Client: The target is nuclear receptor 2C2-associated protein: MHVTLCVHRVQLSLLHACVCSPVSLVSSVLNRDVKQFGKTHMFDGDEDTCWNSDQGPLQWVSLDFPRAVKVSRLLVQFQGGFSSRLCTLEGCRTGQELAKISQLYPEDSNALQISFGSNSSTVLDKLKITFENGTDFFGRIVIYHLNVLGERL

The starting design is a 69-residue minibinder: MKLKPKFFKIFERKDDSGKRYRWYAQFPGEPPVLLSEKQVEKIKEYYAKNPDLSIEEFSKYVKKLLEEQ

Predicted starting complex, target first:
């Protein structure tokens, strides 16, 4: 569980680390090997494990929160060479259609990056992150950590 | 949190000048190798002709291609 970033008197929580963490889905898993490359590795805090997608031009992660959250920041750590140059964030409340929130342009590095602008705050039950323009020839995405920070409502 | 390369990869990154994207191949535990335009063309052609190859099998082709220079 990551400690939330504290900016002045506002604290942000790591939304997927609580008892009522979101249900996650991913577009694909390399060789369908969930044990080695599965989605849970993005959320376990283990520096040596990661989600590896399979081949393809469009990879994504979807999070369904059990109750509404206010998303303030997204931090992502790719494996260099398996990153995305364009991330599209979409979200909605339950019963509504996904709507675009923002587009992000991460750098191809191993560093933990803040990929969601601080001037945006969105209330949602569902969050979908689509990774486009991957740097890998085969379209694979590799993520060690995907931290969604915000407030539980 | 610096992660060591564990995977064979072919990736596109800006070169040292920052002006253009170039393709690189990297084998586990080795530094990246810059690919020539001709090598990239051969890799793309081989991939197109062999869509069912595993990445592991494909990496053997790429390794052989690099040893020919």
């Amino acid at each position: 569980m990551h400690v939330t970033l504290c900016v002045h008197r506002v604290q942000l929580s790591l939304l997927h680390a609580c008892v009522c963490s979101p249900v996650s889905l991913v577009s694909s898993v390399l060789n369908r090997d969930v044990k080695q490359f599965g989605k849970t590795h993005m959320f376990d805090g283990d520096e040596d494990t990661c989600w590896n997608s399979d081949q393809g031009p469009l990879q994504w992660v979807s999070l369904d929160f059990p109750r509404a959250v206010k998303v303030s920041r997204l931090l992502v750590q790719f494996q260099g060479g398996f990153s995305s140059r364009l991330c599209t964030l979409e979200g909605c409340r339950t019963g509504q259609e996904l709507a675009k929130i923002s587009q992000l342009y991460p750098e191809d590095s191993n560093a933990l990056q803040i990929s969601f602008g601080s001037n945006s705050s969105t209330v949602l039950d569902k969050l979908k992150i689509t990774f486009e323009n991957g740097t890998d020839f085969f379209g694979r995405i590799v993520i060690y950590h995907l931290n969604v920070l915000g407030e539980r409502l | 949190m610096k992660l060591k390369p564990k995977f064979f990869k072919i990736f596109e990154r800006k070169d040292d000048s920052g002006k253009r994207y170039r393709w690189y191949a990297q084998f586990p535990g080795e530094p990246p190798v810059l690919l020539s335009e001709k090598q990239v063309e051969k890799i793309k052609e081989y991939y197109a002709k062999n869509p069912d190859l595993s990445i592991e099998e494909f990496s053997k082709y790429v390794k052989k291609l690099l040893e020919e220079q």

Where does it sit?

Consultant: Mostly on target loops. Its first strand pairs with the backbone of target T135 and F137, its helices gather around target F137 and F138, and its opening loop reaches target F82 and Y144. Every structure and binding change here is a computational prediction, not an observation.

Client: Binder M1, in that opening loop, rests against target E47 and Q77. Should M1G be avoided?

Consultant: No, it boosts predicted binding, so this mutant becomes the parent for further mutations. G1 only grazes target D48, and binder F7 leaves target F82. These contacts don't explain the gain.

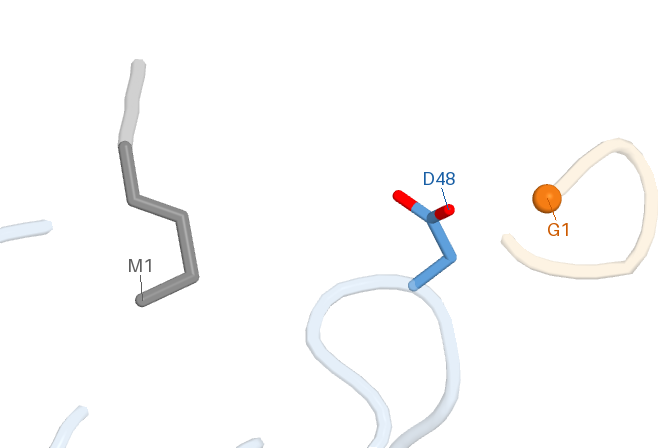
M1G near target D48, with old side chains gray, new ones orange and target residues blue. Only one of the repeated predictions is pictured each time, with dashes for its possible hydrogen bonds; the text follows the consensus of the predictions, so the two can differ.

Client: On the first strand, E12 forms a salt bridge with target R85 and pairs with T135. Is binding preserved, improved or reduced following E12K?

Consultant: Reduced, in the prediction. The backbone pairing survives, but lysine puts a positive charge beside target R85, probably turning attraction into repulsion.

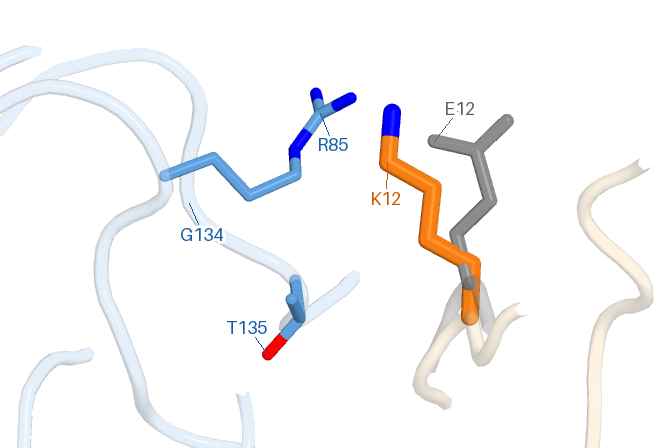
E12K beside target R85, G134 and T135.

Client: Loop residue K4 touches target D48 and Y144. Claim: K4L binds better than the parent. Agree or disagree?

Consultant: Disagree; it is predicted to bind far worse, with no reliable placement on the target. Lysine's charge may matter beside the acidic D48.

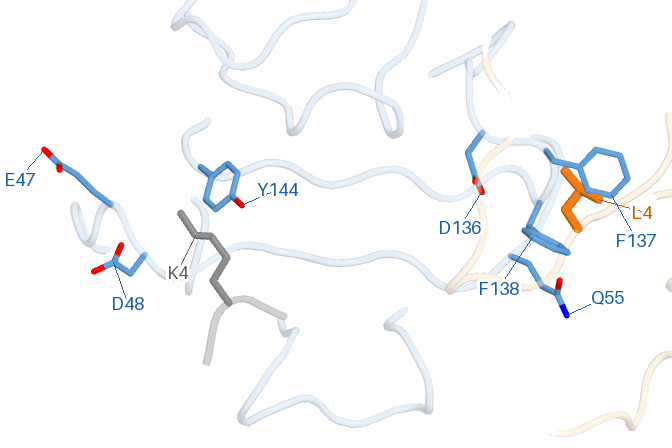
K4L overlaid on the parent's pose, near target D48 and Y144.

Client: F7 now touches target L30 and F37. K9 hydrogen-bonds to the target's G80 backbone and lies against F82, while Y47 bonds to target Q55 and meets F137 and F138. Would F7M, K9Y and Y47L together make a stronger or weaker binder?

Consultant: Much weaker, as modelled. No convincing complex emerges, and the blame can't be assigned to any one mutation.

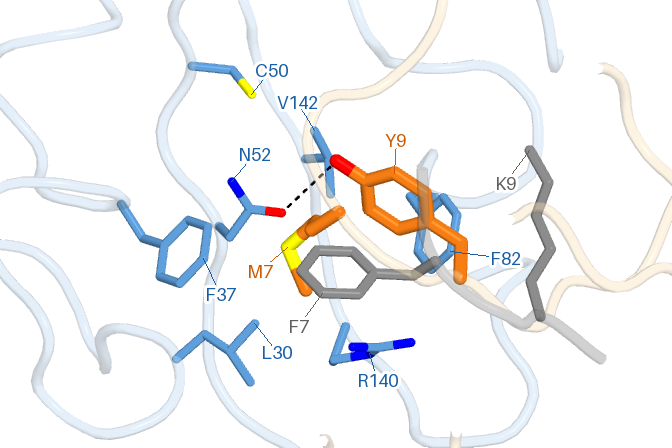
K9Y and F7M among target L30, F37 and F82.

Client: Does Y47W, in the first helix, reduce the hold, given tyrosine's contacts with target Q55, F137 and F138?

Consultant: No, the predicted hold is about the same, and the parent stays. Tryptophan keeps both phenylalanine contacts without bonding to Q55, suggesting that bond is dispensable.

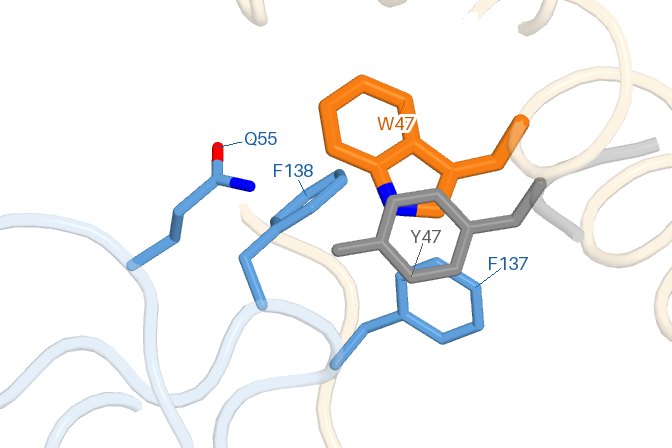
Y47W beside target Q55, F137 and F138.

Client: Strand residue R13 forms a salt bridge with target D108, and F58, in the second helix, leans on target F137 and F138. Does R13A with F58K do anything to binding?

Consultant: Yes, it greatly weakens predicted binding, leaving no dependable pose. Losing the salt bridge, the aromatic packing or both could be responsible.

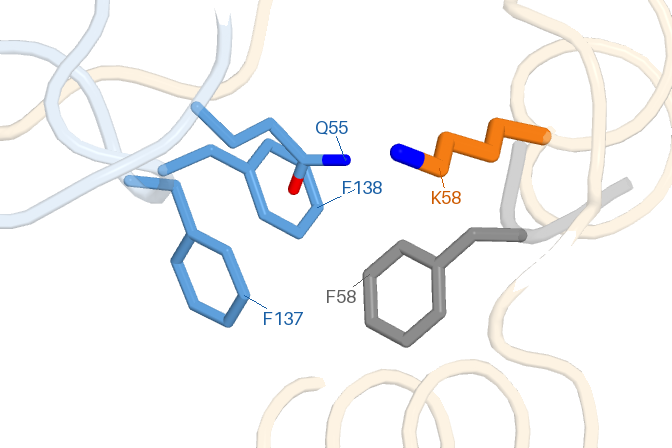
F58K near target Q55, F137 and F138.

Client: Strand residue I10 meets target F137 through both backbone pairing and packing. Should I10N be avoided?

Consultant: Yes, computed binding drops sharply, and the binder's placement becomes uncertain. Polar asparagine is probably a poor cover for that greasy ring.

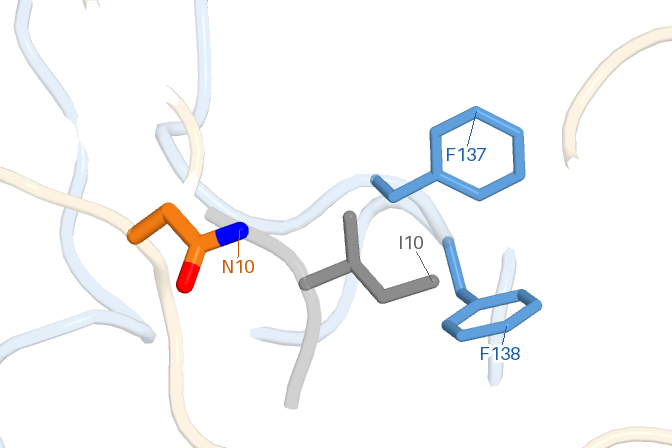
I10N overlaid on the parent's pose, beside target F137 and F138.

Client: Along that strand, F11 touches target G81, E12 engages target R85 and T135, and R13 pairs with target D108. Is binding preserved, improved or reduced following F11W, E12R and R13Y?

Consultant: Greatly reduced, by prediction, with no trustworthy pose. The charge reversal is a suspect, given E12K, but this mutant doesn't isolate it.

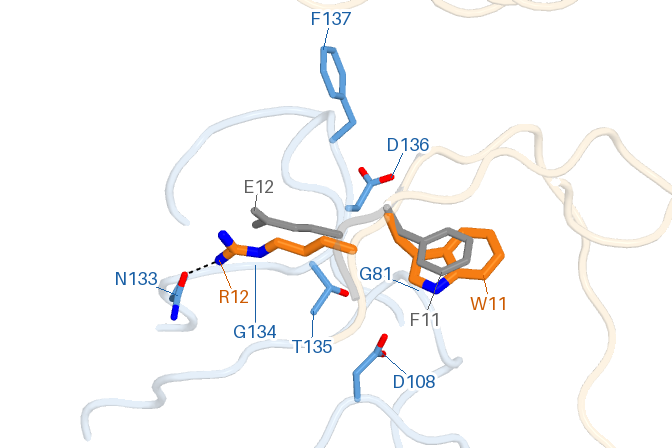
E12R and F11W with target G81, D108 and T135.

Client: K4 lies against target D48 and Y144, and I10 against target F137. Claim: K4L with I10V beats the parent. Agree?

Consultant: Disagree; modelled binding is far worse, and no clear arrangement emerges. K4L alone does the same, so this says little about valine.

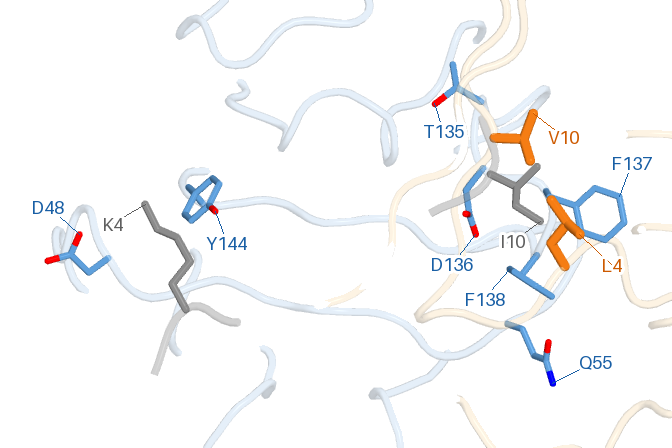
I10V and K4L overlaid on the parent's pose, with target D48, F137 and Y144.

Client: F58 sits against target F137 and F138. With F58E, would you call the binder stronger or weaker?

Consultant: Far weaker in the prediction, without a credible pose. Burying a negative charge against those rings is probably costly.

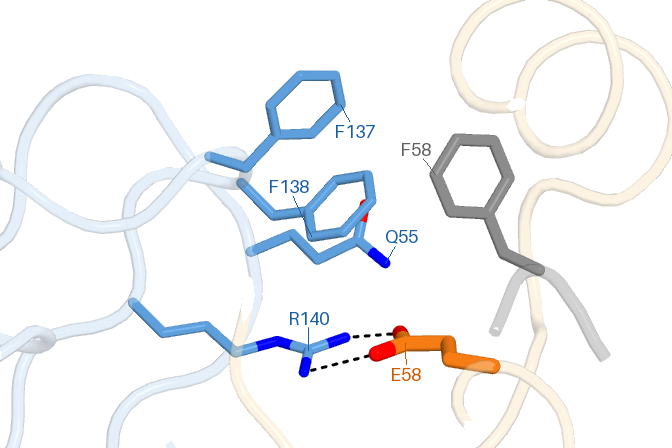
F58E near target Q55, F137, F138 and R140.

Client: Strand residue K9 bonds to the target's G80 backbone and touches F82. Does K9Q loosen the hold?

Consultant: No, the computed hold is essentially unaffected, and the parent keeps lysine. Glutamine still touches F82 but drops the hydrogen bond, which therefore seems optional.

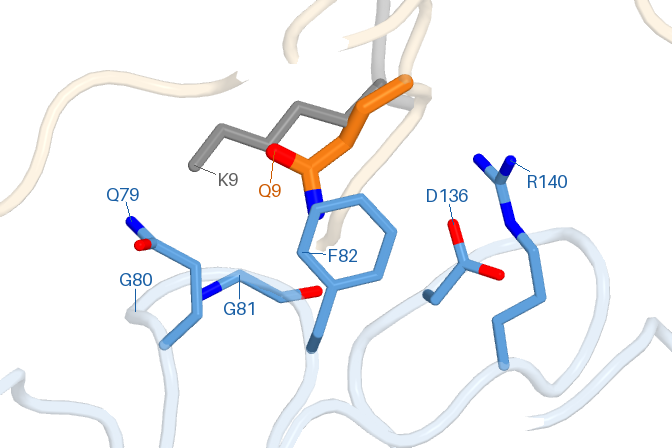
K9Q beside target G80, G81 and F82.

Client: Back to Y47, with its bond to target Q55 and packing against F137 and F138. Does Y47H do anything at all?

Consultant: Yes, it strengthens predicted binding and joins the parent. Histidine keeps both ring contacts without the Q55 bond, while binder F58 loses touch with target F137. A smaller ring may fit more easily, though the contacts don't establish why.

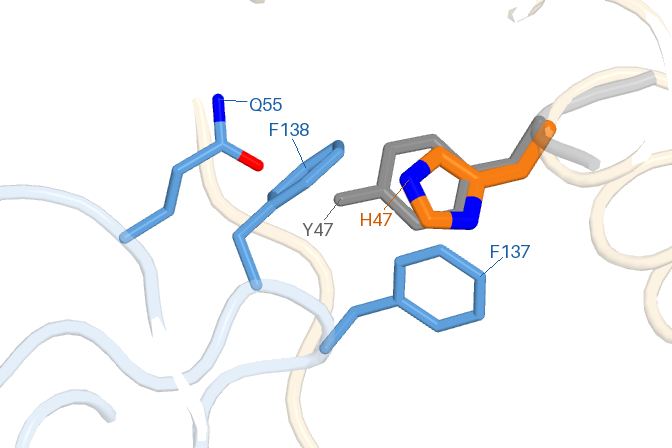
Y47H beside target Q55, F137 and F138.

Client: F7 touches target L30 and F37. In the second helix, I55 meets target Q55, F138 and R140, and F58 meets target F138. Should the combination of F7I, I55L and F58P be avoided?

Consultant: Yes, expected binding drops. I7 moves to target F82, L55 keeps only target R140, and P58 stays on target F138. Among other shifts, binder H47 trades target F137 for a bond to Q55, and binder R13 loses its salt bridge. Proline may also strain the helix, but no cause is isolated.

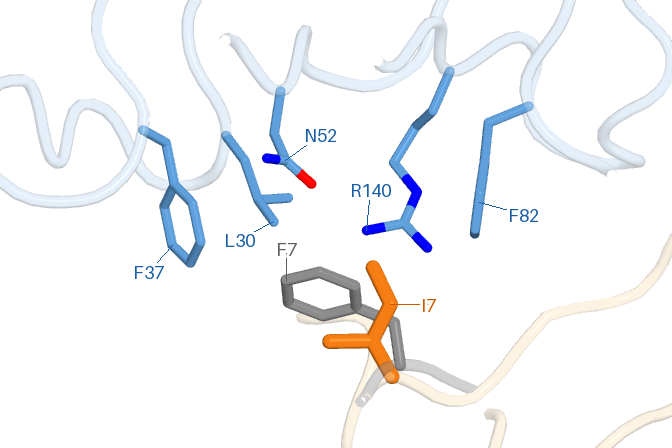
F7I among target L30, F37 and F82.

Client: The parent still has F7 on target L30 and F37, and K9 on target G80 and F82. W23, on the second strand, touches target F137. Do F7N, K9M and W23L together preserve, improve or reduce binding?

Consultant: They reduce predicted binding severely, and no reliable complex forms. Removing two aromatic side chains plausibly costs too much packing, though K9M may contribute.

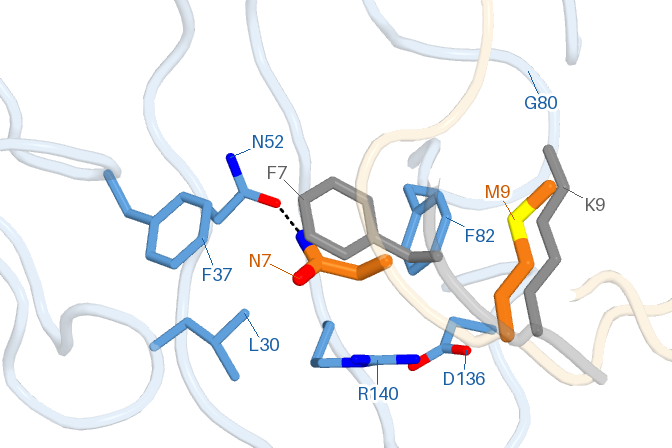
K9M and F7N with target L30, F37, G80 and F82.

Client: Claim: K9M alone, replacing that lysine on target G80 and F82, binds better than the parent. Agree or disagree?

Consultant: Disagree; it is modelled to bind worse. Methionine touches target G81 and F82 without the hydrogen bond, and binder F7 loses target F37. Since glutamine loses that bond harmlessly, polarity may matter more than the bond itself.

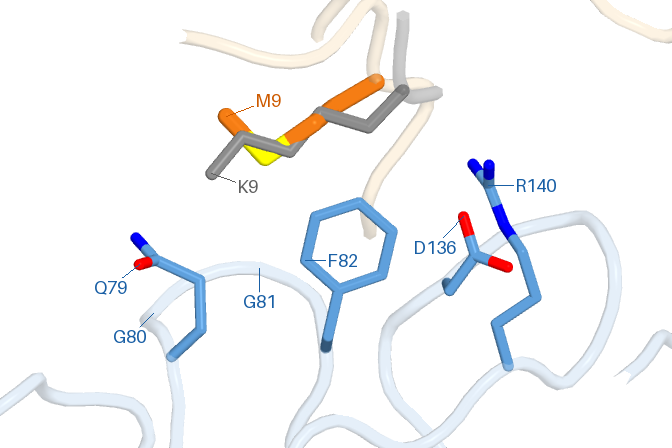
K9M beside target G80, G81 and F82.

Client: I10 pairs with target F137, V40 in the first helix has no steady contact, and F58 touches target F138. Would I10L, V40I and F58K make a stronger or weaker binder?

Consultant: Stronger, as predicted, and all three enter the parent. L10 keeps its pairing and covers both target F137 and F138, while I40 reaches F137. K58 stays against F138 and hydrogen-bonds to target Q55, as does the backbone of binder L53. Fuller packing and new bonds probably help, but the credit is shared. The contrast with the R13A and F58K mutant suggests that lysine's fit depends on the accompanying mutations.

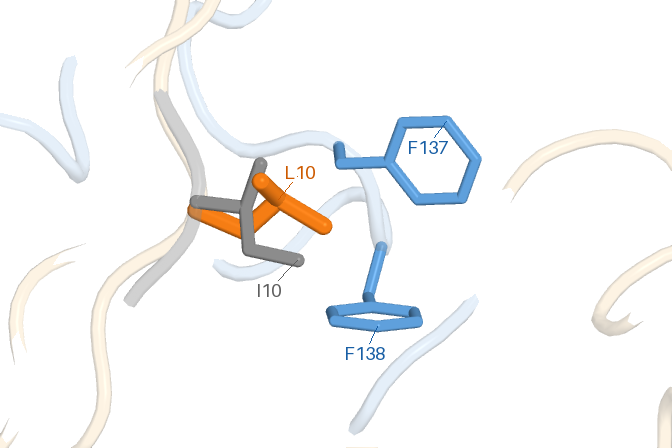
I10L beside target F137 and F138.

Client: In this parent, F7 rests on target F82. Does F7I alone reduce the hold?

Consultant: Yes, the predicted hold falls steeply, with no dependable placement. A shorter, branched side chain probably can't replace the ring's broad face.

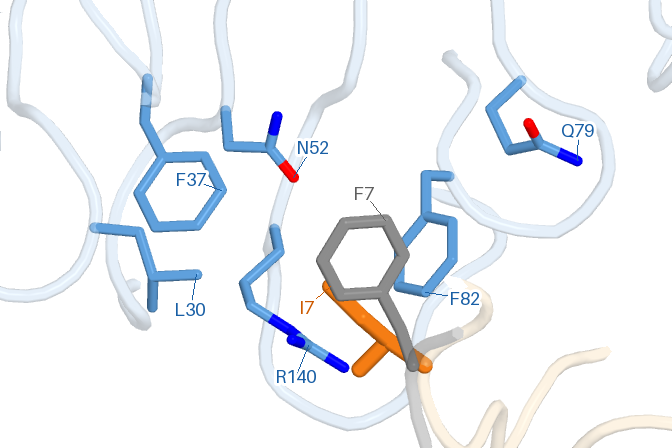
F7I near target N52, Q79 and F82.

Client: F11 touches target G81, and loop residue L53 bonds through its backbone to target Q55. Does F11W with L53R do anything to binding?

Consultant: Yes, it strengthens computed binding, and both are carried forward. W11 and R53 keep the same partners, so the contacts don't explain it. Tryptophan may cover the glycine more fully, or arginine may suit the loop better.

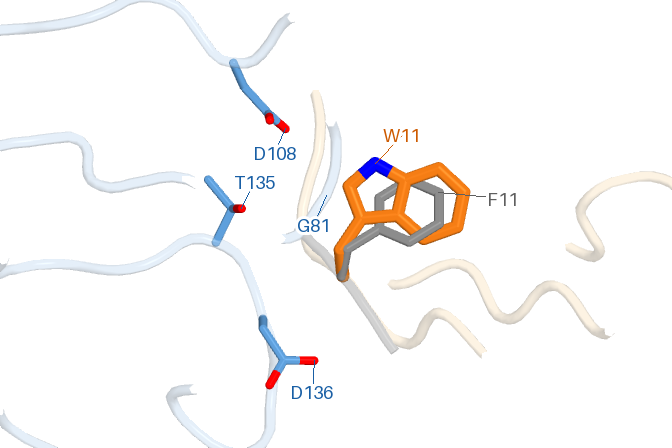
F11W near target G81, D108 and D136.

Client: F7 now nestles against target Q79, F82 and V142. Should F7P be avoided?

Consultant: Yes, predicted binding drops drastically, and no convincing pose remains. Proline removes the aromatic ring and restricts the backbone, either of which could unseat the loop.

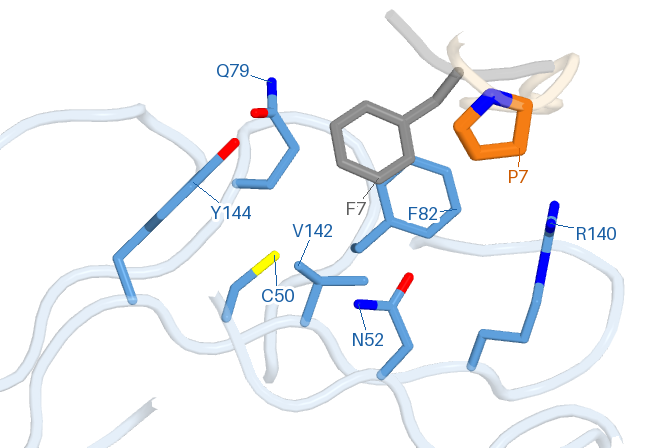
F7P overlaid on the parent's pose, with target Q79, F82 and V142.

Client: Which design comes out best overall?

Consultant: The one carrying M1G, I10L, F11W, V40I, Y47H, L53R and F58K. It is predicted to bind far better than the start, with a confidently modelled interface.

Its sequence is: GKLKPKFFKLWERKDDSGKRYRWYAQFPGEPPVLLSEKQIEKIKEYHAKNPDRSIEEKSKYVKKLLEEQ

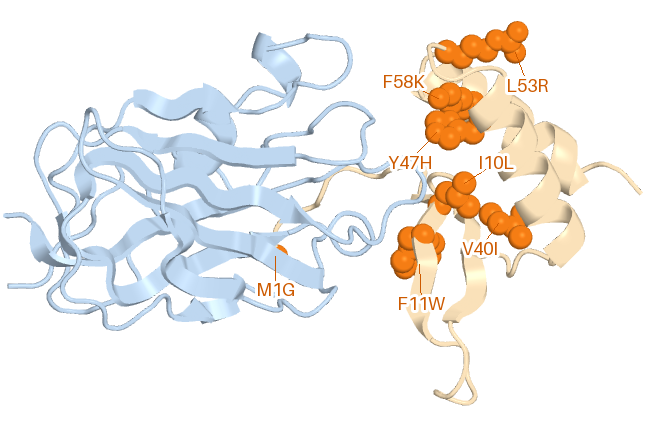
The final complex, with the target pale blue, the binder pale orange and side chains that differ from the start as orange spheres.

Client: What does this target want from a binder?

Consultant: The predictions favor enclosing target F137 and F138, here with binder F8, L10, W23, I40, I43, K44, H47, I55 and K58. Position 10 suits an aliphatic side chain, and 47 a ring, preferably histidine. Position 58 takes phenylalanine or, alongside L10, I40 and H47, a lysine reaching target Q55.

They also favor a strand paired with target T135 and F137, carrying a long polar residue at 9, an aromatic at 11 over target G81, and glutamate at 12 facing target R85. In the binder's opening loop, they favor keeping K4 by target Y144 and F7 by target F82.

They argue against leucine at binder position 4, losing the aromatic ring at 7, methionine at 9, asparagine at 10, a positive charge at 12 and glutamate at 58.